Client: The target is a HepT-like domain-containing protein from Roseobacteraceae, and the sequence may be just one domain of it. Target sequence: MRWSAVTTIASALHNIYNGLEDVMKTLCKSVDSFVPTGSSSHQDILDQMSSPRKDVRPALVGEDWYADMNELRAFRNLISHNYRRELRGDLVIENLKRMETILPLFLAAMHDLDRHLSEPNGDDPVPGPYDR
The binder is a minibinder of 91 residues. Starting binder sequence: MEEEEEEEEEEEEEEMDKLMDIVLKLLEIAIEMKLDALKILAKIDDDDDDDDDDEIESIPELRRELPDLKSLIYDLKDEYPEMKFRRKLRQ

Predicted starting complex, target first:
Amino acid sequence: MRWSAVTTIASALHNIYNGLEDVMKTLCKSVDSFVPTGSSSHQDILDQMSSPRKDVRPALVGEDWYADMNELRAFRNLISHNYRRELRGDLVIENLKRMETILPLFLAAMHDLDRHLSEPNGDDPVPGPYDR
Amino acid sequence: MEEEEEEEEEEEEEEMDKLMDIVLKLLEIAIEMKLDALKILAKIDDDDDDDDDDEIESIPELRRELPDLKSLIYDLKDEYPEMKFRRKLRQ
């Protein structure tokens, strides 16, 4: 694989994970009213969103895909550290496929969180479905 | 038992095109993710004491990265013209 393709894919993965992290960080602030300090660890933000908060929200990141999210976080750090000179094409492809699995799950989890936060509907006996 | 496949370059280009198509798809999903995050934050802002009364402006970090994602799509189109862009970004 060409070096330019490797760096292009890595840059895209870096930007996408930063976006995931910005969403999680903003939810920490707006929903949890507690944001792990940025200097401590990007890990803490992921861990906070991977745990339910009692009486506030379910976990955003599901336990069955937490490990993949954590690998994407670690890979984002690897990209930043390697300065583009030691990125292996096989690692980049592996993480591209991992992101392909994870990003739709994250999006679905955001929609589930949105429903949880918006309204406790569905159990109110209002004029429901049309009568038969 | 030697397999000198001069065709490895052709297979590599096809695989690279497939990989770049995945990248474009993921960038588009990431844009959708950020727009959905903006919508969620608009619903939450009633108990937040932030200084803006416009819900879209309450998360400038999320908005800041949208142009970066779109710029990556444009850069991919310029660097890999053989990639099959099916649509322009319409927003």
Where on the target does it sit, and what holds it there?

Consultant: It lies mostly against target helices. One stretch runs from Ser4 to Val31, the other from Ile93 to Ser118, with Met1 and Arg2 in a loop nearby. The binder's long first helix makes most of the contacts, and its third helix adds more along the first stretch. Much of the surface is greasy: the target's Ile9, Ile16, Val23, Leu96, Leu103 and Met110 all meet binder side chains. Charges sit among them, notably the target's Asp22, Glu100 and Asp114. Keep in mind that every structure and every binding effect we discuss is a computer prediction, not a laboratory result. I'll call the best design so far the template.

Client: The first candidate changes isoleucine 40 to arginine. In the template, the binder's Ile40, on helix 1, packs against the target's Met110 and Asp114. Compared with the template, does this version have improved binding?

Consultant: No, predicted binding declines sharply, and the template stays. The model finds no placement for Arg40 that can be trusted, so there are no new contacts to read. A likely reason is that a long, charged side chain is a poor replacement for a greasy one beside Met110, even with Asp114 close by.

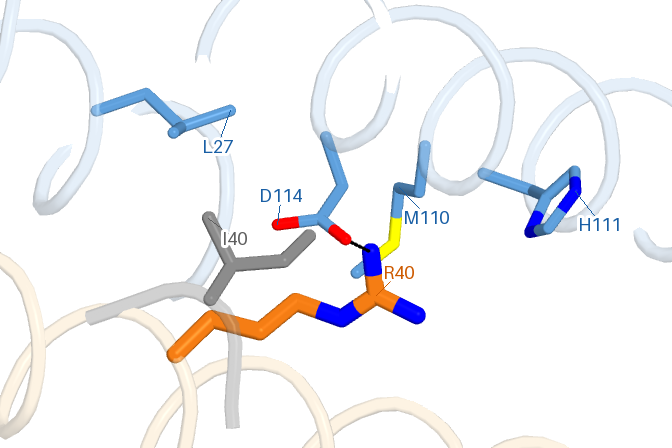
Isoleucine 40 to arginine, old side chain gray and new one orange, with the target's Leu27, Met110, His111 and Asp114 in blue. The close-ups each come from a single predicted structure, whose polar contacts are dashed; only those that persist from model to model count as bonds in the text.

Client: The next candidate pairs glutamate 12 to lysine with aspartate 36 to threonine, both on helix 1. Glu12 has no steady contact, while Asp36 packs on the target's Leu107 and hydrogen-bonds to His111. Is binding gained or reduced?

Consultant: Neither; it is predicted to be about unchanged, so the template stays. Lys12 still touches nothing steadily. Thr36 gives up Leu107 and the hydrogen bond but packs on Met110 and His111. Nearby, the binder's Lys39 picks up a salt bridge with the target's Asp114, while Met33 loses its packing on Gly19 and Met110. The gains and losses may simply offset each other.

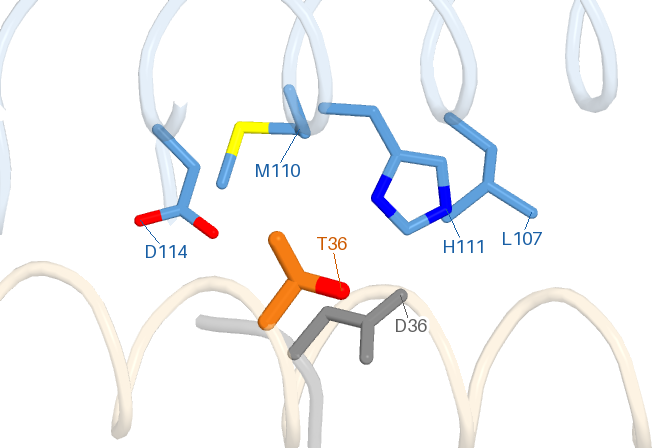
Aspartate 36 to threonine, with the target's Leu107, Met110, His111 and Asp114.

Client: Now lysine 39 to arginine alone. Lys39 is on helix 1 and has no steady target contact in the template. Does this candidate hold on to the target more tightly?

Consultant: Seemingly not; its predicted grip stays similar, and the template is kept. Arg39 does form a salt bridge with the target's Asp114. However, the binder's Lys43 already pairs with that aspartate, so a second positive charge may add little.

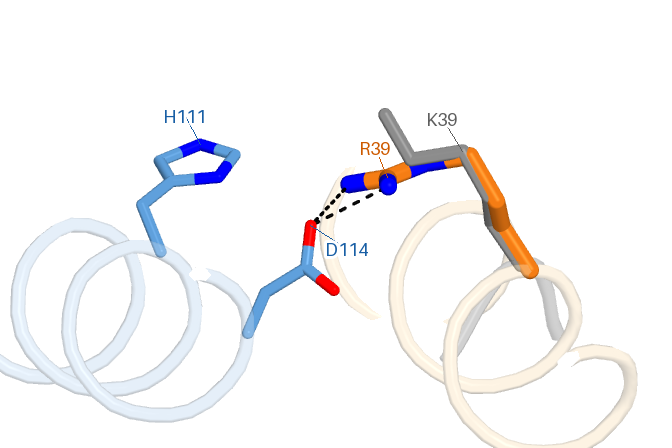
Lysine 39 to arginine, with the target's His111 and Asp114.

Client: Another pair: methionine 20 to leucine and aspartate 36 to isoleucine. Met20 packs on the target's Ala5, Thr8 and Ile9; Asp36 has the Leu107 and His111 contacts we covered. Should these changes go into the affinity-maturation round?

Consultant: Optional; predicted binding seems unaffected, and neither change is carried forward. Leu20 keeps only Ile9, whereas Ile36 packs on Leu107, Met110 and His111. A loss at one position may be hiding a gain at the other, but the pair can't tell us.

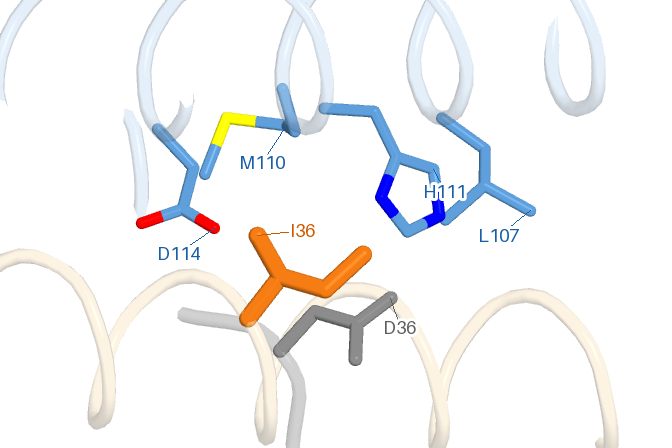
Aspartate 36 to isoleucine, with the target's Leu107, Met110, His111 and Asp114.

Client: Next, lysine 34 to histidine, again on helix 1. Lys34 only grazes the target's Gly19 and Asp22. How would this change the binder's engagement with the target?

Consultant: It is predicted to strengthen engagement, so this candidate becomes the new template, with His34 carried forward. His34 packs properly on Gly19. Nearby, Leu27 gains a contact with the target's Ala12 as Leu72 gives one up. The ring of histidine probably rests better against small Gly19 than a flexible lysine chain does.

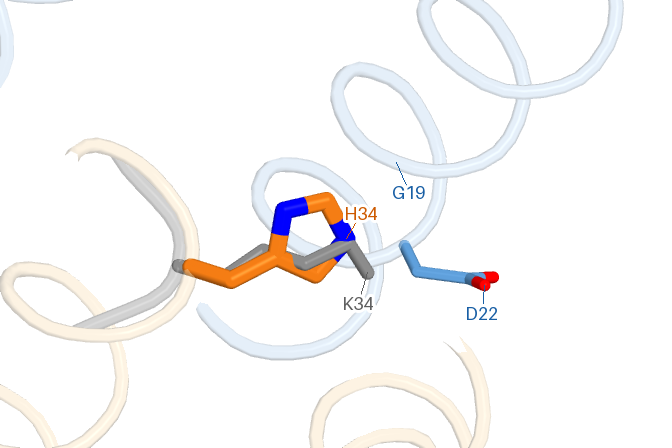
Lysine 34 to histidine, with the target's Gly19 and Asp22.

Client: On that template, take isoleucine 29 to glutamine with lysine 43 to arginine. Ile29 packs on the target's Leu103, and Lys43 has its salt bridge with Asp114. Does the pair confer improved recognition of the target?

Consultant: No; recognition is predicted to be about the same, and the template stands. Gln29 still packs on Leu103, and Arg43 keeps the salt bridge. Lysine and arginine share a positive charge, which probably explains why that contact survives.

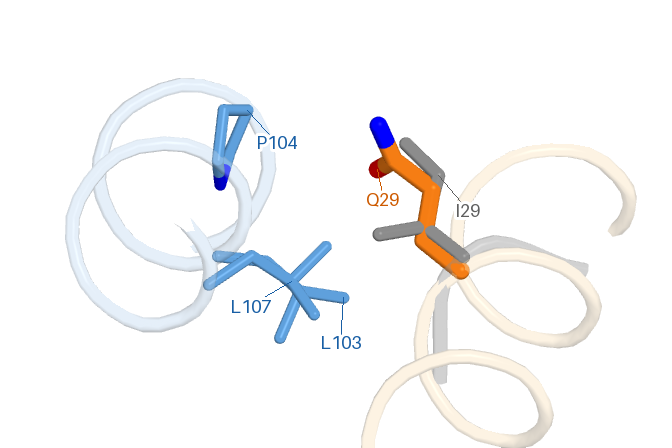
Isoleucine 29 to glutamine, with the target's Leu103, Pro104 and Leu107.

Client: Isoleucine 29 to glutamine comes back, now with lysine 39 to arginine. Ile29 packs on Leu103, and Lys39 touches nothing steadily. Has binding improved over the template?

Consultant: No, predicted binding is on a par, and the template remains. Gln29 packs on both Leu103 and Leu107, but Arg39 finds no steady partner this time. Glutamine's length may let it cover the greasy surface well enough to stand in for isoleucine.

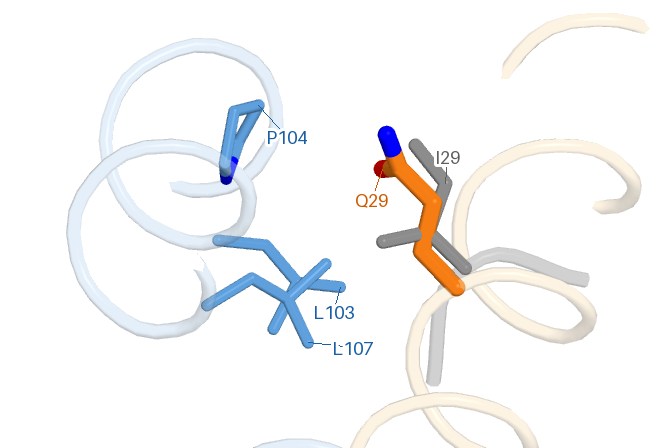
Isoleucine 29 to glutamine, with the target's Leu103, Pro104 and Leu107.

Client: Isoleucine 40 to arginine also returns, joined by leucine 72 to threonine on helix 3. Ile40 packs on the target's Met110 and Asp114, and Leu72 on Asn15. Is binding gained or reduced?

Consultant: Reduced, and by a wide margin in the prediction; the template is unchanged. Neither new side chain has a placement worth trusting. Arginine 40 alone already did badly on the earlier template, so it probably contributes here, but this pair leaves threonine 72 unjudged.

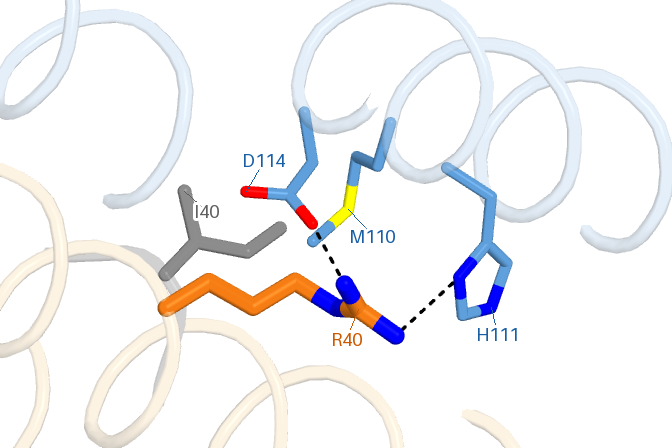
Isoleucine 40 to arginine, with the target's Met110, His111 and Asp114.

Client: Then alanine 30 to lysine with serine 58 to tryptophan. Ala30, on helix 1, packs on the target's Ile16. Ser58, on helix 3, packs on Thr26 and hydrogen-bonds to it. Does this candidate hold on more tightly?

Consultant: Seemingly not; its predicted grip loosens, and the template stays. Yet the new residues do make contacts: Lys30 packs on Asn15 and Ile16 and hydrogen-bonds to Asn15, while Trp58 keeps the Thr26 hydrogen bond and packs on Asp22. Meanwhile the binder's Leu27, Ile40 and Leu62 each lose a contact. Two much larger side chains may be disturbing their neighbors, though we can't say which matters more.

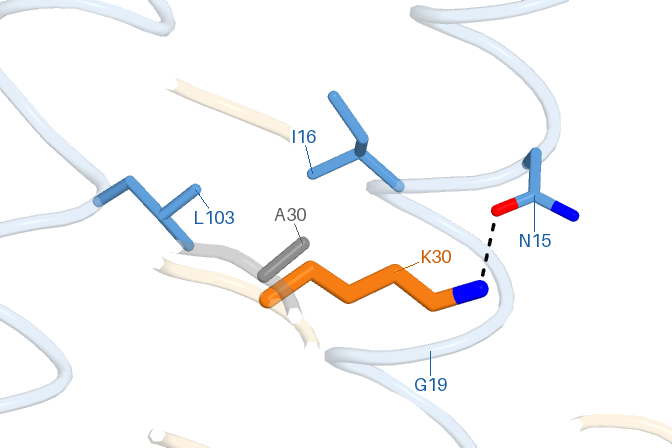
Alanine 30 to lysine, with the target's Asn15, Ile16, Gly19 and Leu103.

Client: Leucine 72 to threonine now stands alone. Leu72 packs on the target's Asn15. Should it go into the affinity-maturation round?

Consultant: No; it is predicted to undermine binding badly, so Leu72 stays in the template. Thr72 hardly reaches Asn15, and Leu27 loses Ala12. Threonine is smaller and more polar, so it probably fills this spot poorly.

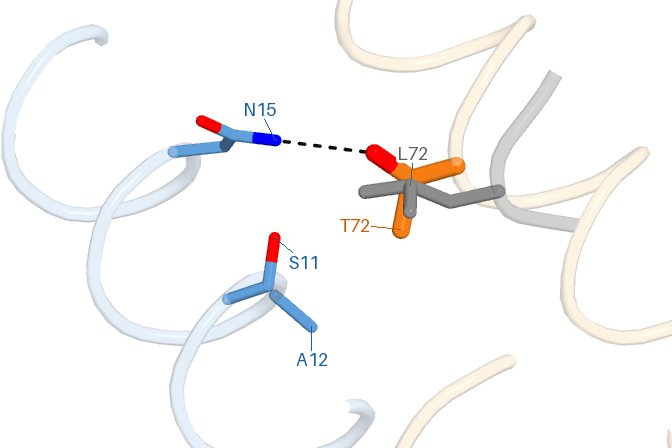
Leucine 72 to threonine, with the target's Ser11, Ala12 and Asn15.

Client: What about serine 58 to aspartate, by itself? Ser58 has the packing and the hydrogen bond with Thr26. How would the change affect engagement with the target?

Consultant: It weakens engagement greatly, according to the prediction, and the template is retained. Asp58 has no steady contact with the target at all. A negative charge may be unwelcome here, since the target's own Asp22 is close to this part of helix 3.

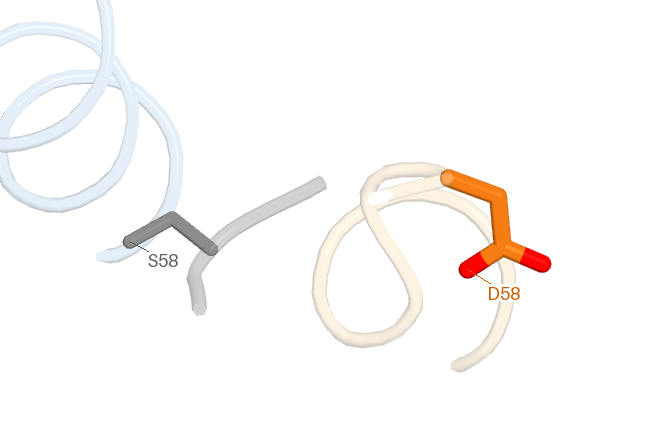
Serine 58 to aspartate, with the old binder laid onto the new pose; no target residue is close enough to be drawn.

Client: Helix 3 also holds Glu65, whose negative charge sits close to the target's Asp22. The change is glutamate 65 to tryptophan. Does it confer improved recognition?

Consultant: No, recognition is predicted to worsen severely, and Glu65 stays. On paper, the change removes a clash of like charges, and Trp65 hydrogen-bonds to Asn15 and packs on Gly19. But Leu27, Ala30 and Met33 lose contacts with Ala12, Ile16 and Gly19. Tryptophan's bulk may be pushing helix 1 out of its best fit, though the contacts don't fully account for so large a drop.

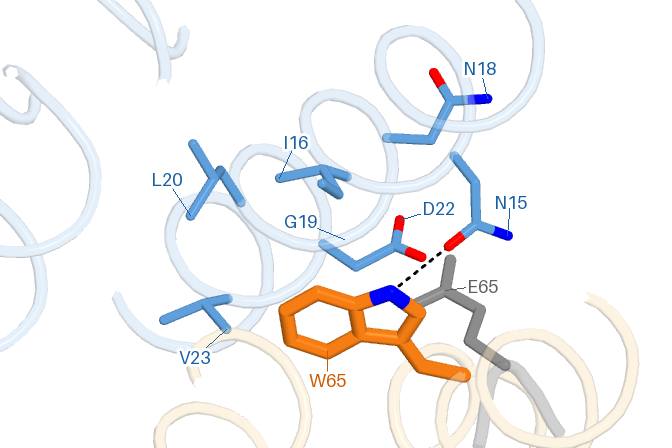
Glutamate 65 to tryptophan, with the target's Asn15, Ile16, Asn18, Gly19, Leu20, Asp22 and Val23.

Client: Next come leucine 26 to phenylalanine and serine 58 to glutamate together. Leu26, on helix 1, packs on the target's Met99, Glu100 and Leu103; Ser58 still holds Thr26. Is binding better than the template's?

Consultant: No, predicted binding falls steeply, and the template holds. Neither Phe26 nor Glu58 gets a reliable placement. Another acid at position 58 fits the aspartate result, but the pair doesn't show how much phenylalanine adds to the harm.

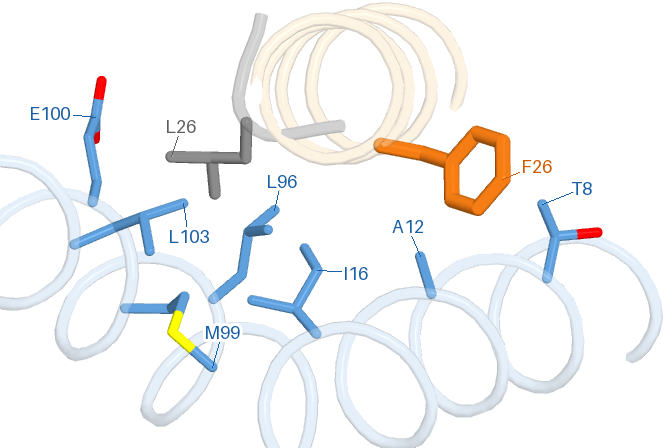
Leucine 26 to phenylalanine, with the variant laid onto the earlier design's pose, and the target's Thr8, Ala12, Ile16, Leu96, Met99, Glu100 and Leu103.

Client: Leucine 26 to tyrosine is tried alone. The contacts at stake are again Met99, Glu100 and Leu103. Is binding gained or reduced?

Consultant: Reduced, and heavily, by prediction; Leu26 remains in the template. Tyr26 has no dependable placement either. A large aromatic ring is probably too big for a spot that leucine fills.

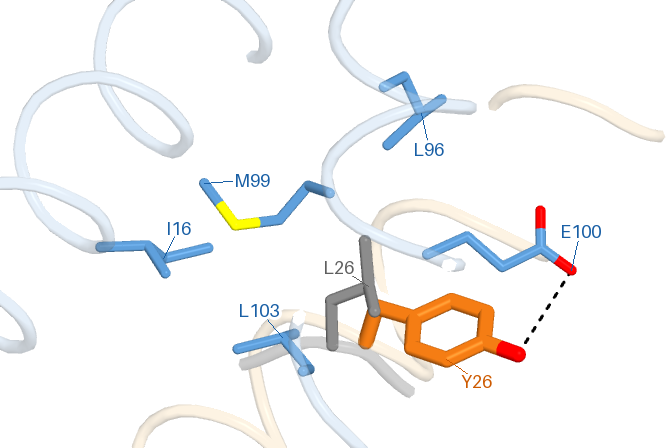
Leucine 26 to tyrosine, with the target's Ile16, Leu96, Met99, Glu100 and Leu103.

Client: Now methionine 16 to isoleucine on helix 1, with aspartate 47 to valine on helix 2. Met16 packs on the target's Ala5, and Asp47 has no steady contact. Does this candidate hold on more tightly?

Consultant: Seemingly yes, by prediction, so it becomes the new template and both changes are carried forward. Ile16 keeps Ala5 and adds Met1 and Arg2, while Val47 still touches nothing steadily. The extra greasy contact at position 16 is a plausible reason, but valine 47 was never tested apart from it.

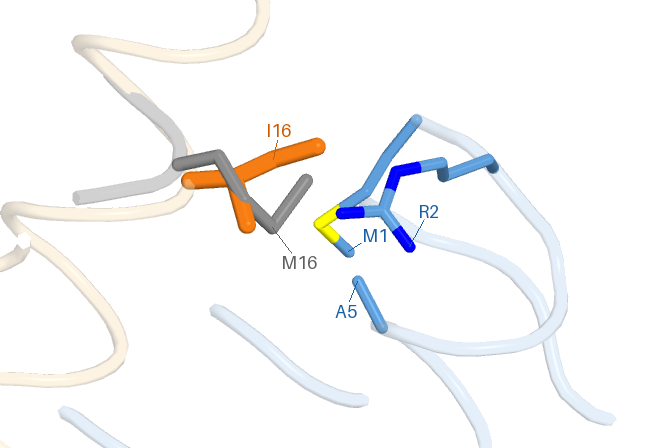
Methionine 16 to isoleucine, with the target's Met1, Arg2 and Ala5.

Client: On this template, glutamate 8 to alanine goes with isoleucine 44 to glutamine, both on helix 1. Glu8 makes no steady contact; Ile44 packs on the target's Ser30. Should they go into the affinity-maturation round?

Consultant: Optional; predicted binding seems unaffected, and the template keeps Glu8 and Ile44. Ala8 touches nothing steadily, and Gln44 trades Ser30 for a faint brush with Leu117. The Ser30 contact may be worth little.

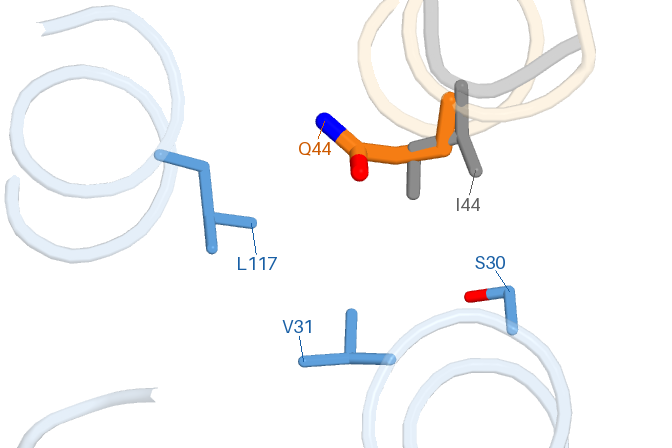
Isoleucine 44 to glutamine, with the target's Ser30, Val31 and Leu117.

Client: So which design finishes as the best?

Consultant: The last template, which differs from the start by isoleucine 16, histidine 34 and valine 47. It is predicted to bind far better than the starting design. Final binder sequence: MEEEEEEEEEEEEEEIDKLMDIVLKLLEIAIEMHLDALKILAKIDDVDDDDDDDEIESIPELRRELPDLKSLIYDLKDEYPEMKFRRKLRQ

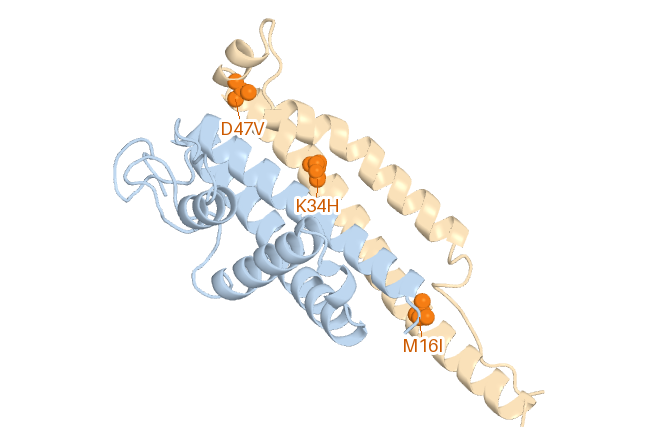
The whole final complex, target pale blue and binder pale orange, with the side chains that differ from the start shown as orange spheres.

Client: What, then, does this target want from a binder?

Consultant: The predictions favor a greasy helix 1 that fits closely. Position 26 wants leucine against Met99, Glu100 and Leu103: tyrosine fails there alone, and phenylalanine fails in a pair. Position 40 wants isoleucine near Met110 and Asp114, not arginine. On helix 3, position 72 wants leucine, since threonine alone costs a great deal.

Small or moderate side chains matter too. Position 58 favors serine beside Thr26; aspartate fails alone, while glutamate and tryptophan appear only in losing pairs. Position 65 does better with glutamate than tryptophan, despite Asp22 nearby. Histidine suits position 34 against Gly19, and isoleucine looks good at 16, with the doubt that valine 47 arrived alongside it.

Other positions are forgiving. Position 36 accepts threonine or isoleucine, 29 accepts glutamine, and 39 and 43 accept arginine, though most of those were tested in pairs. A positive charge at 43 still makes sense opposite Asp114. Above all, avoid bulky rings or charges where a snug side chain already fits, and don't assume that a new contact means a predicted gain.